Student: A valine on one strand of this target offers a binder both its backbone and its side chain. The target is a bacterial Pleckstrin homology domain-containing protein from Paenibacillus, with this sequence: MEFQLEVDSHVMEEIEPELNFVIDFLKQMNGSTSSFCTLAYSDYLYLQCAGSKSKMTIEYREPYKDGFKHFVIGIRSFIKISTKVSYSGGEIKVRTNEVFNFKQAEELFKTFYNERRILDKYVLRETTEMFKD

The starting design is a 70-residue minibinder: SVEERVEALSKVVFELEGDGQALERAYLELEAAVEREGASEETRRKLRRAERVINIFVYPDRRARRGRRR

How do they meet?

Tutor: All structures and outcomes here are computed, and none is measured. That valine, target V11, touches binder F14, L16 and V53. The binder's third helix lies across the target's strands, and its tail reaches target M130.

Student: Binder Y59, in helix 3, hydrogen-bonds to target E59 and rests against F131. What does Y59M do?

Tutor: It is predicted to be harmless, and the starting design remains the incumbent, the best so far. The methionine finds no lasting partner, suggesting that the tyrosine's contacts are dispensable here.

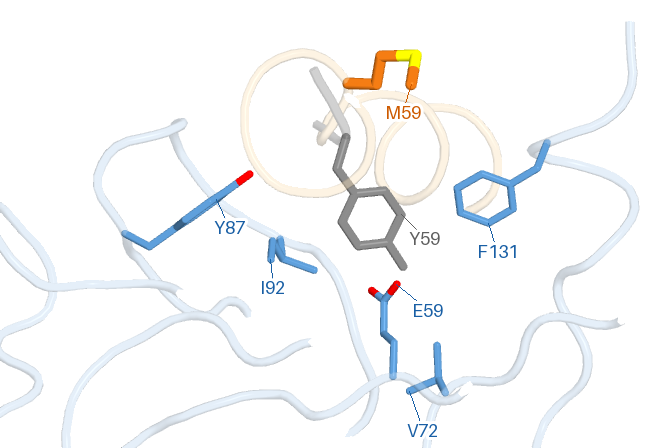
Y59M near target E59, Y87 and F131, with the old side chain gray, the new one orange and target residues blue. Each close-up shows one of several predicted models, with close polar atoms joined by dashes; some don't hold up in repeat predictions, and the text doesn't count them.

Student: Binder R49, in helix 3, forms a salt bridge with target E2 and a backbone hydrogen bond to Q4. What about R49E?

Tutor: It is predicted to impair binding. The mutant cannot be placed reliably, plausibly because the new carboxylate repels target E2.

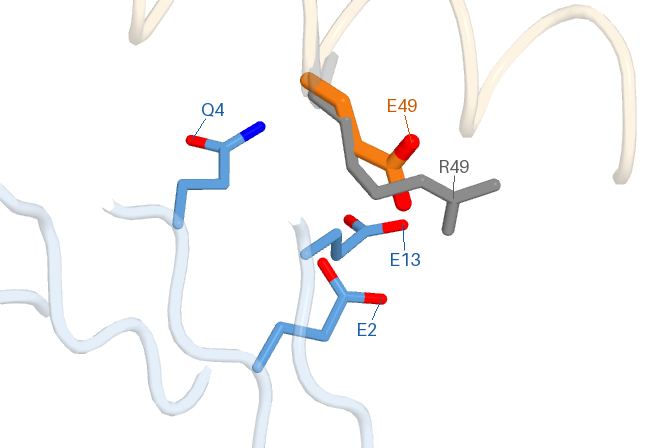
R49E beside target E2, Q4 and E13.

Student: And Y59F, which keeps the ring that touches target E59 and F131 but removes its hydroxyl?

Tutor: Predicted binding is about the same. The phenylalanine holds no steady contact, again suggesting that the incumbent depends little on this position.

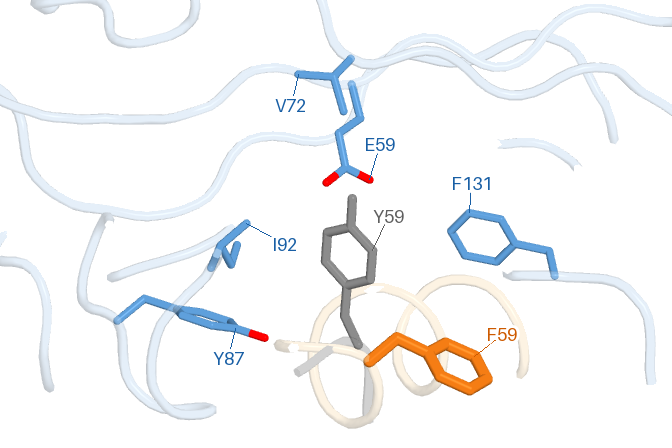
Y59F with target E59, Y87, I92 and F131.

Student: Binder V53, in helix 3, sits against target V11. How does V53N fare?

Tutor: It brings a large predicted loss. No dependable binding arrangement emerges; a polar amide probably pays too much to shed water against a nonpolar valine.

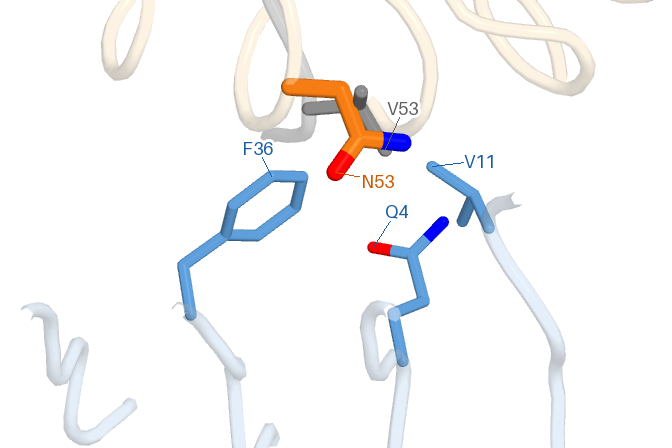
V53N near target Q4, V11 and F36.

Student: Further along, binder I56 touches target F36, Q48 and Y87, and its backbone hydrogen-bonds to Y87. What about I56L?

Tutor: The modelled interface holds level. Leucine keeps those contacts, so this spot seems to tolerate different branching.

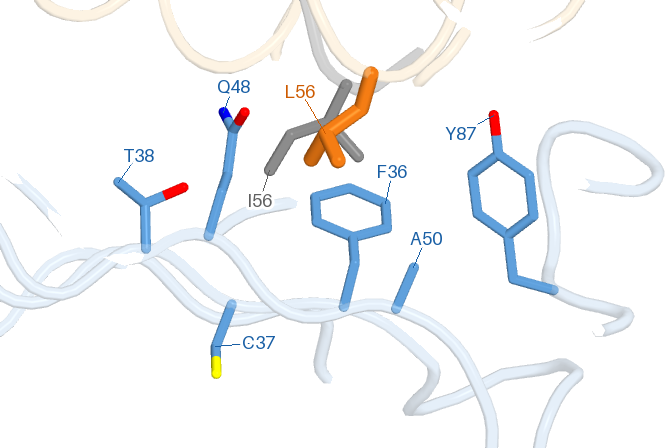
I56L among target F36, Q48 and Y87.

Student: Binder R62, in the tail, only grazes target M130 and F131. Does R62I matter?

Tutor: It is predicted to be harmless. Isoleucine merely brushes target M130, probably burying too little surface to count.

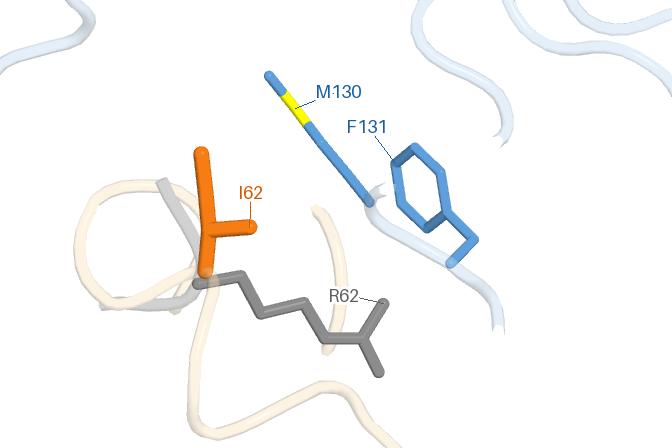
R62I beside target M130 and F131.

Student: Binder F14, in helix 1, pairs backbones with target V11 and lies against V11 and E13. What happens with F14D?

Tutor: Predicted binding hardly changes. Aspartate keeps both interactions with target V11 but loses E13. Salt bridges rearrange elsewhere, with binder R45 reaching target E2 and E13, which may compensate.

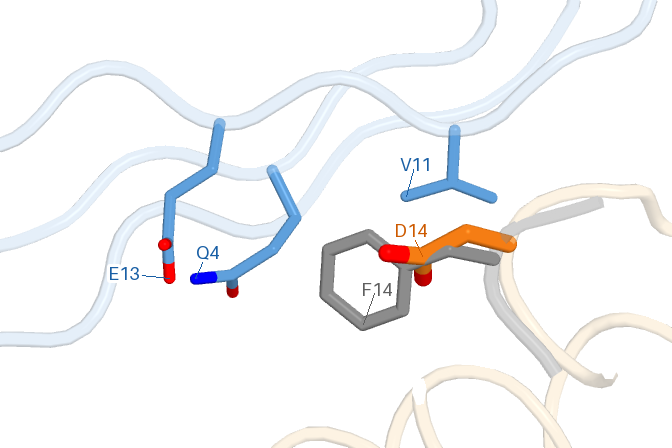
F14D with target Q4, V11 and E13.

Student: And F14Y, adding a hydroxyl to that ring over target V11 and E13?

Tutor: It is predicted to improve binding, and this mutant becomes the incumbent. Tyrosine preserves the old contacts and adds hydrogen bonds to target Q4 and E13. The hydroxyl likely helps by reaching polar groups beside the valine, bonds that neither phenylalanine nor the short aspartate makes.

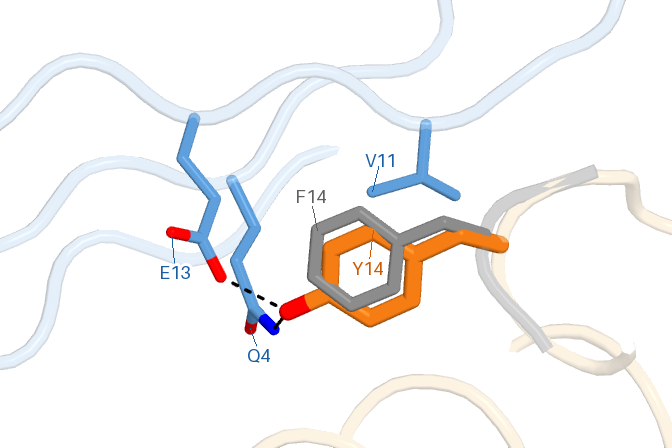
F14Y with target Q4, V11 and E13.

Student: Binder R52, in helix 3, has a salt bridge to target E2, a hydrogen bond to Q4, contact with Y46 and a backbone bond to Q48. What does R52F do?

Tutor: The modelled interface is about as good. The ring keeps the backbone bond and covers target Q4, T38, A40 and Y46, while binder R45 picks up target E2. Together these may offset the lost polar contacts.

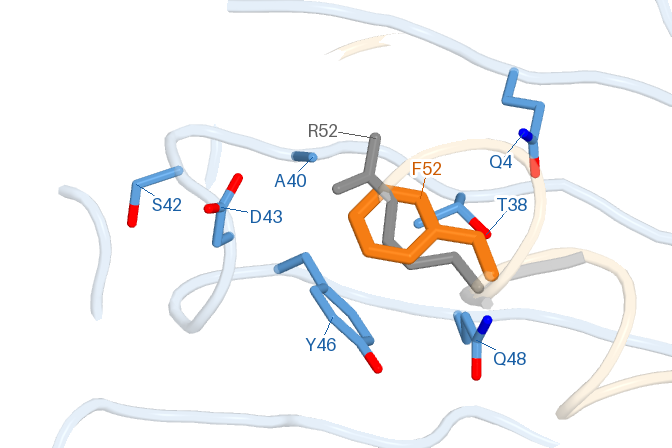
R52F among target Q4, T38, A40 and Y46.

Student: Binder E41, in helix 3, has no regular partner on the target. What about E41R?

Tutor: It is predicted to be harmless. Arginine finds no partner either, so the charge here seems to matter little.

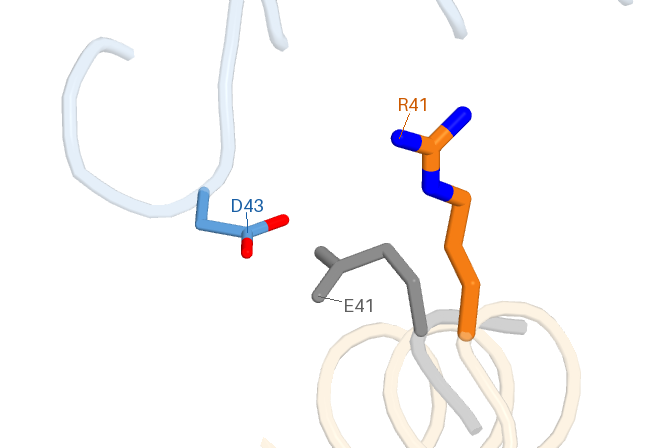
E41R shown with target D43.

Student: One turn along, binder R45 forms a salt bridge with target D43 in the incumbent. And R45K?

Tutor: There is no predicted gain or loss. Lysine lets that bridge go, while binder R49 gains one with target E13. These peripheral charge pairs look exchangeable.

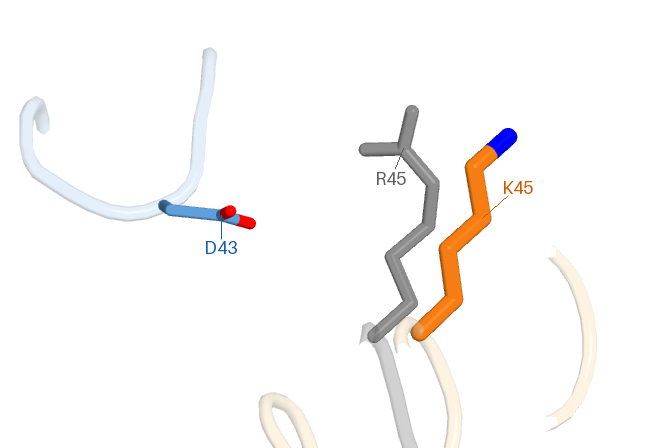
R45K shown with target D43.

Student: Binder I56 now touches target F36, Q48 and A50. What if I56V shortens it?

Tutor: Predicted binding stays level. Valine loses target A50 but retains F36, Q48 and the backbone bond to Y87, which apparently suffice.

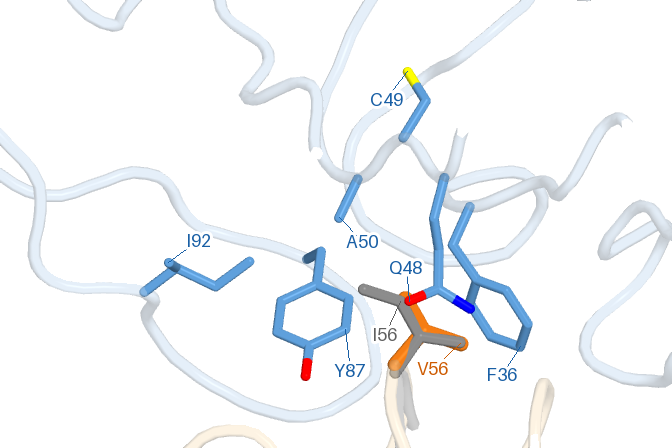
I56V among target F36, Q48, A50 and Y87.

Student: Back at binder R52, with its links to target E2, Q4, Y46 and Q48, what does R52L do?

Tutor: The mutant is predicted to bind far more weakly, and its placement becomes uncertain. Since phenylalanine is tolerated, lost charge alone cannot explain this. Leucine may offer neither arginine's polar reach nor a ring's broad face.

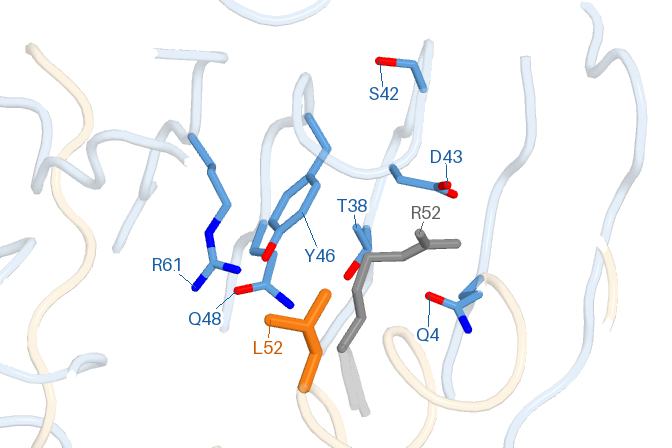
R52L laid onto the earlier design's pose, near target Q4, T38, Y46 and Q48.

Student: Binder L16, in the loop after helix 1, nestles among target E6, S9, H10, V11 and F36. What about L16M?

Tutor: The modelled interface improves, and L16M joins F14Y in the incumbent. Methionine touches the same residues, so the contacts do not explain the gain. Its flexible chain may simply fit better.

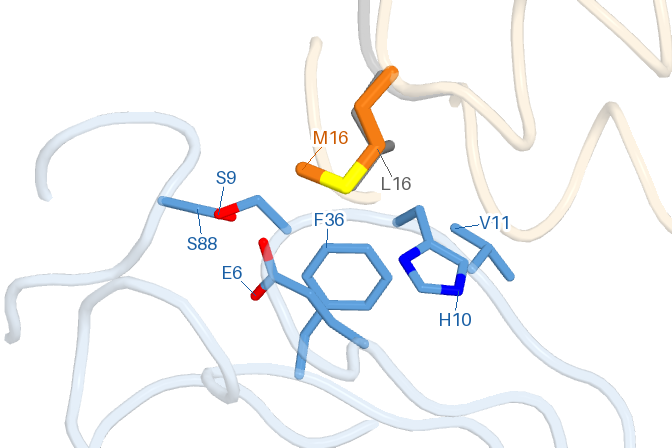
L16M among target E6, S9, H10, V11 and F36.

Student: Binder R62 now leans on target M130 and F131. What follows from R62G?

Tutor: Predicted binding is much the same. Glycine has no stable contact and the binder shifts its pose, so this side chain appears optional.

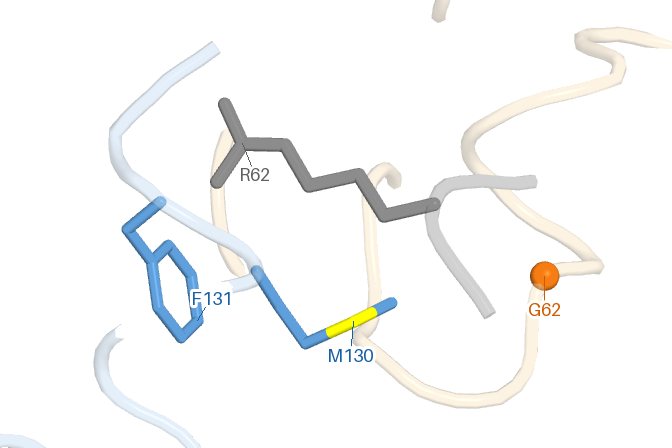
R62G beside target M130 and F131.

Student: In helix 3, binder R48 forms a salt bridge with target D43, while binder Y59 now just skims target Y87. How does R48F/Y59M fare?

Tutor: It is predicted to bind more tightly, and both substitutions enter the incumbent. Binder F48 rests on target D43, and M59 settles against target A50, E59 and I92. Binder E51 also gains a salt bridge to target R61, and binder N55 a hydrogen bond to target Y46. Better nonpolar packing may contribute, but neither substitution can take the credit: Y59M alone is neutral in the starting design, and R48F never appears alone.

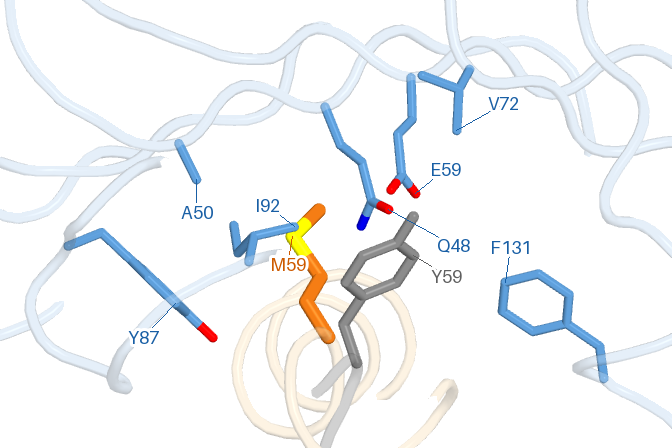
Y59M among target A50, E59, Y87 and I92.

Student: Binder E24, in helix 2, makes no sustained contact with the target. What does E24L do?

Tutor: The modelled interface deteriorates sharply. Leucine makes no contact either, yet binder P60 loses target G90, and binder R62 loses target E59 and M130. Direct contacts give no explanation; an effect on the binder's own fold is possible.

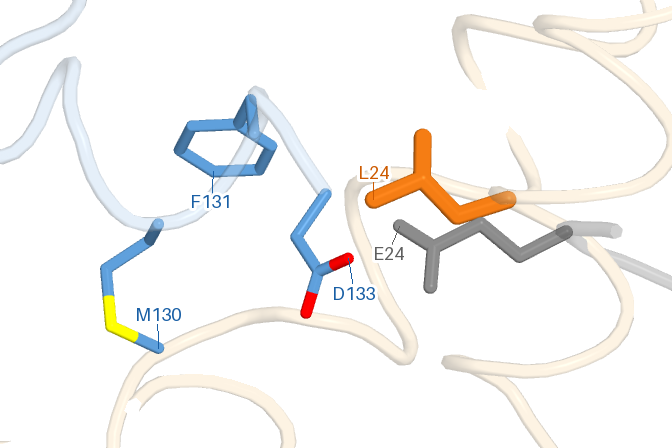
E24L shown with target M130, F131 and D133.

Student: Binder N55, in helix 3, hydrogen-bonds to target Y46 and touches F131. And N55A?

Tutor: It is predicted to be very harmful. Alanine only brushes target Y46, Q48, R61 and F131, probably because it lacks both the reach and the hydrogen-bonding amide.

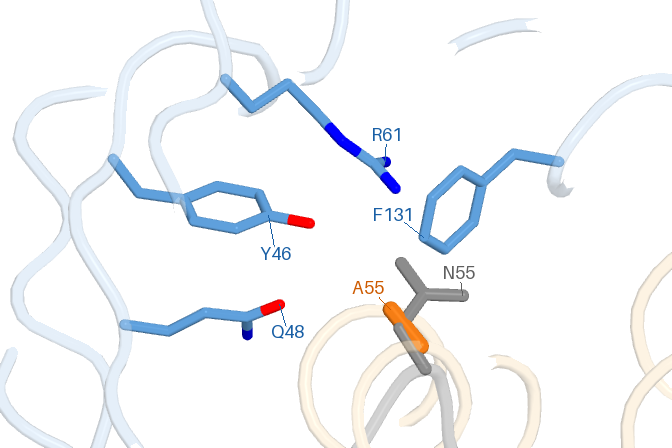
N55A near target Y46, Q48, R61 and F131.

Student: Binder P60, just past helix 3, lies against target Y87, G90 and E91. What about P60A?

Tutor: It is a predicted gain, and is kept. Alanine still touches target G90 and E91, and the backbones of binder F57, M59 and A60 now hydrogen-bond to target Y87. Removing proline frees a backbone NH and relaxes the local geometry, which may let this turn close around the tyrosine.

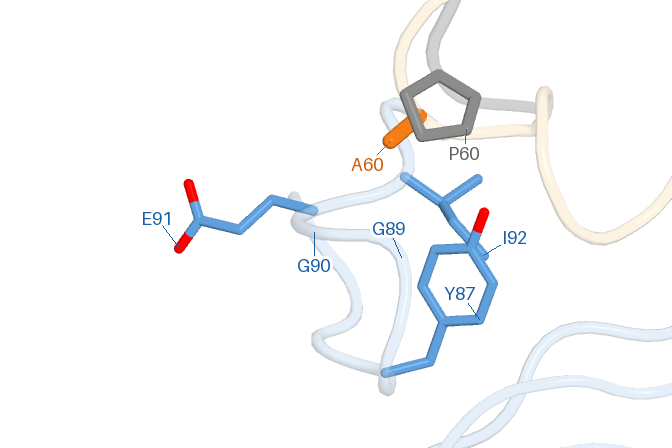
P60A beside target Y87, G90 and E91.

Student: Which design comes out best overall?

Tutor: The one carrying F14Y/L16M/R48F/Y59M/P60A, a large predicted gain over the start with a confidently modelled interface: SVEERVEALSKVVYEMEGDGQALERAYLELEAAVEREGASEETRRKLFRAERVINIFVMADRRARRGRRR

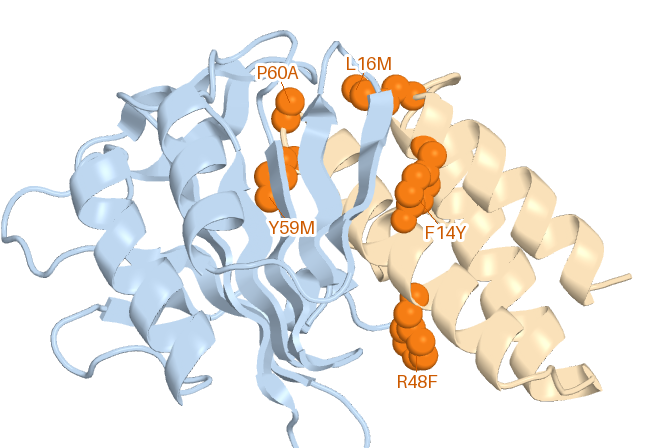
The whole final complex, with the target pale blue, the binder pale orange and side chains that differ from the start as orange spheres.

Student: So what does this target want from a binder?

Tutor: The predictions favor nonpolar cover over target V11 and F36, with hydrogen bonds around it. On the binder, that means tyrosine at 14 to reach target Q4 and E13, methionine at 16, valine at 53 and an aliphatic residue at 56, where isoleucine, leucine and valine all serve. They also favor arginine at 49 facing target E2, arginine or phenylalanine at 52, and asparagine at 55 for target Y46. Alanine at 60 suits backbone bonding to target Y87, while phenylalanine at 48 and methionine at 59 are supported only as a pair.

Binder positions 41, 45 and 62 look permissive. The predictions argue against an acid at 49, leucine at 52, a polar amide at 53 and alanine at 55, and also against leucine at 24, even though that position has no steady contact with the target.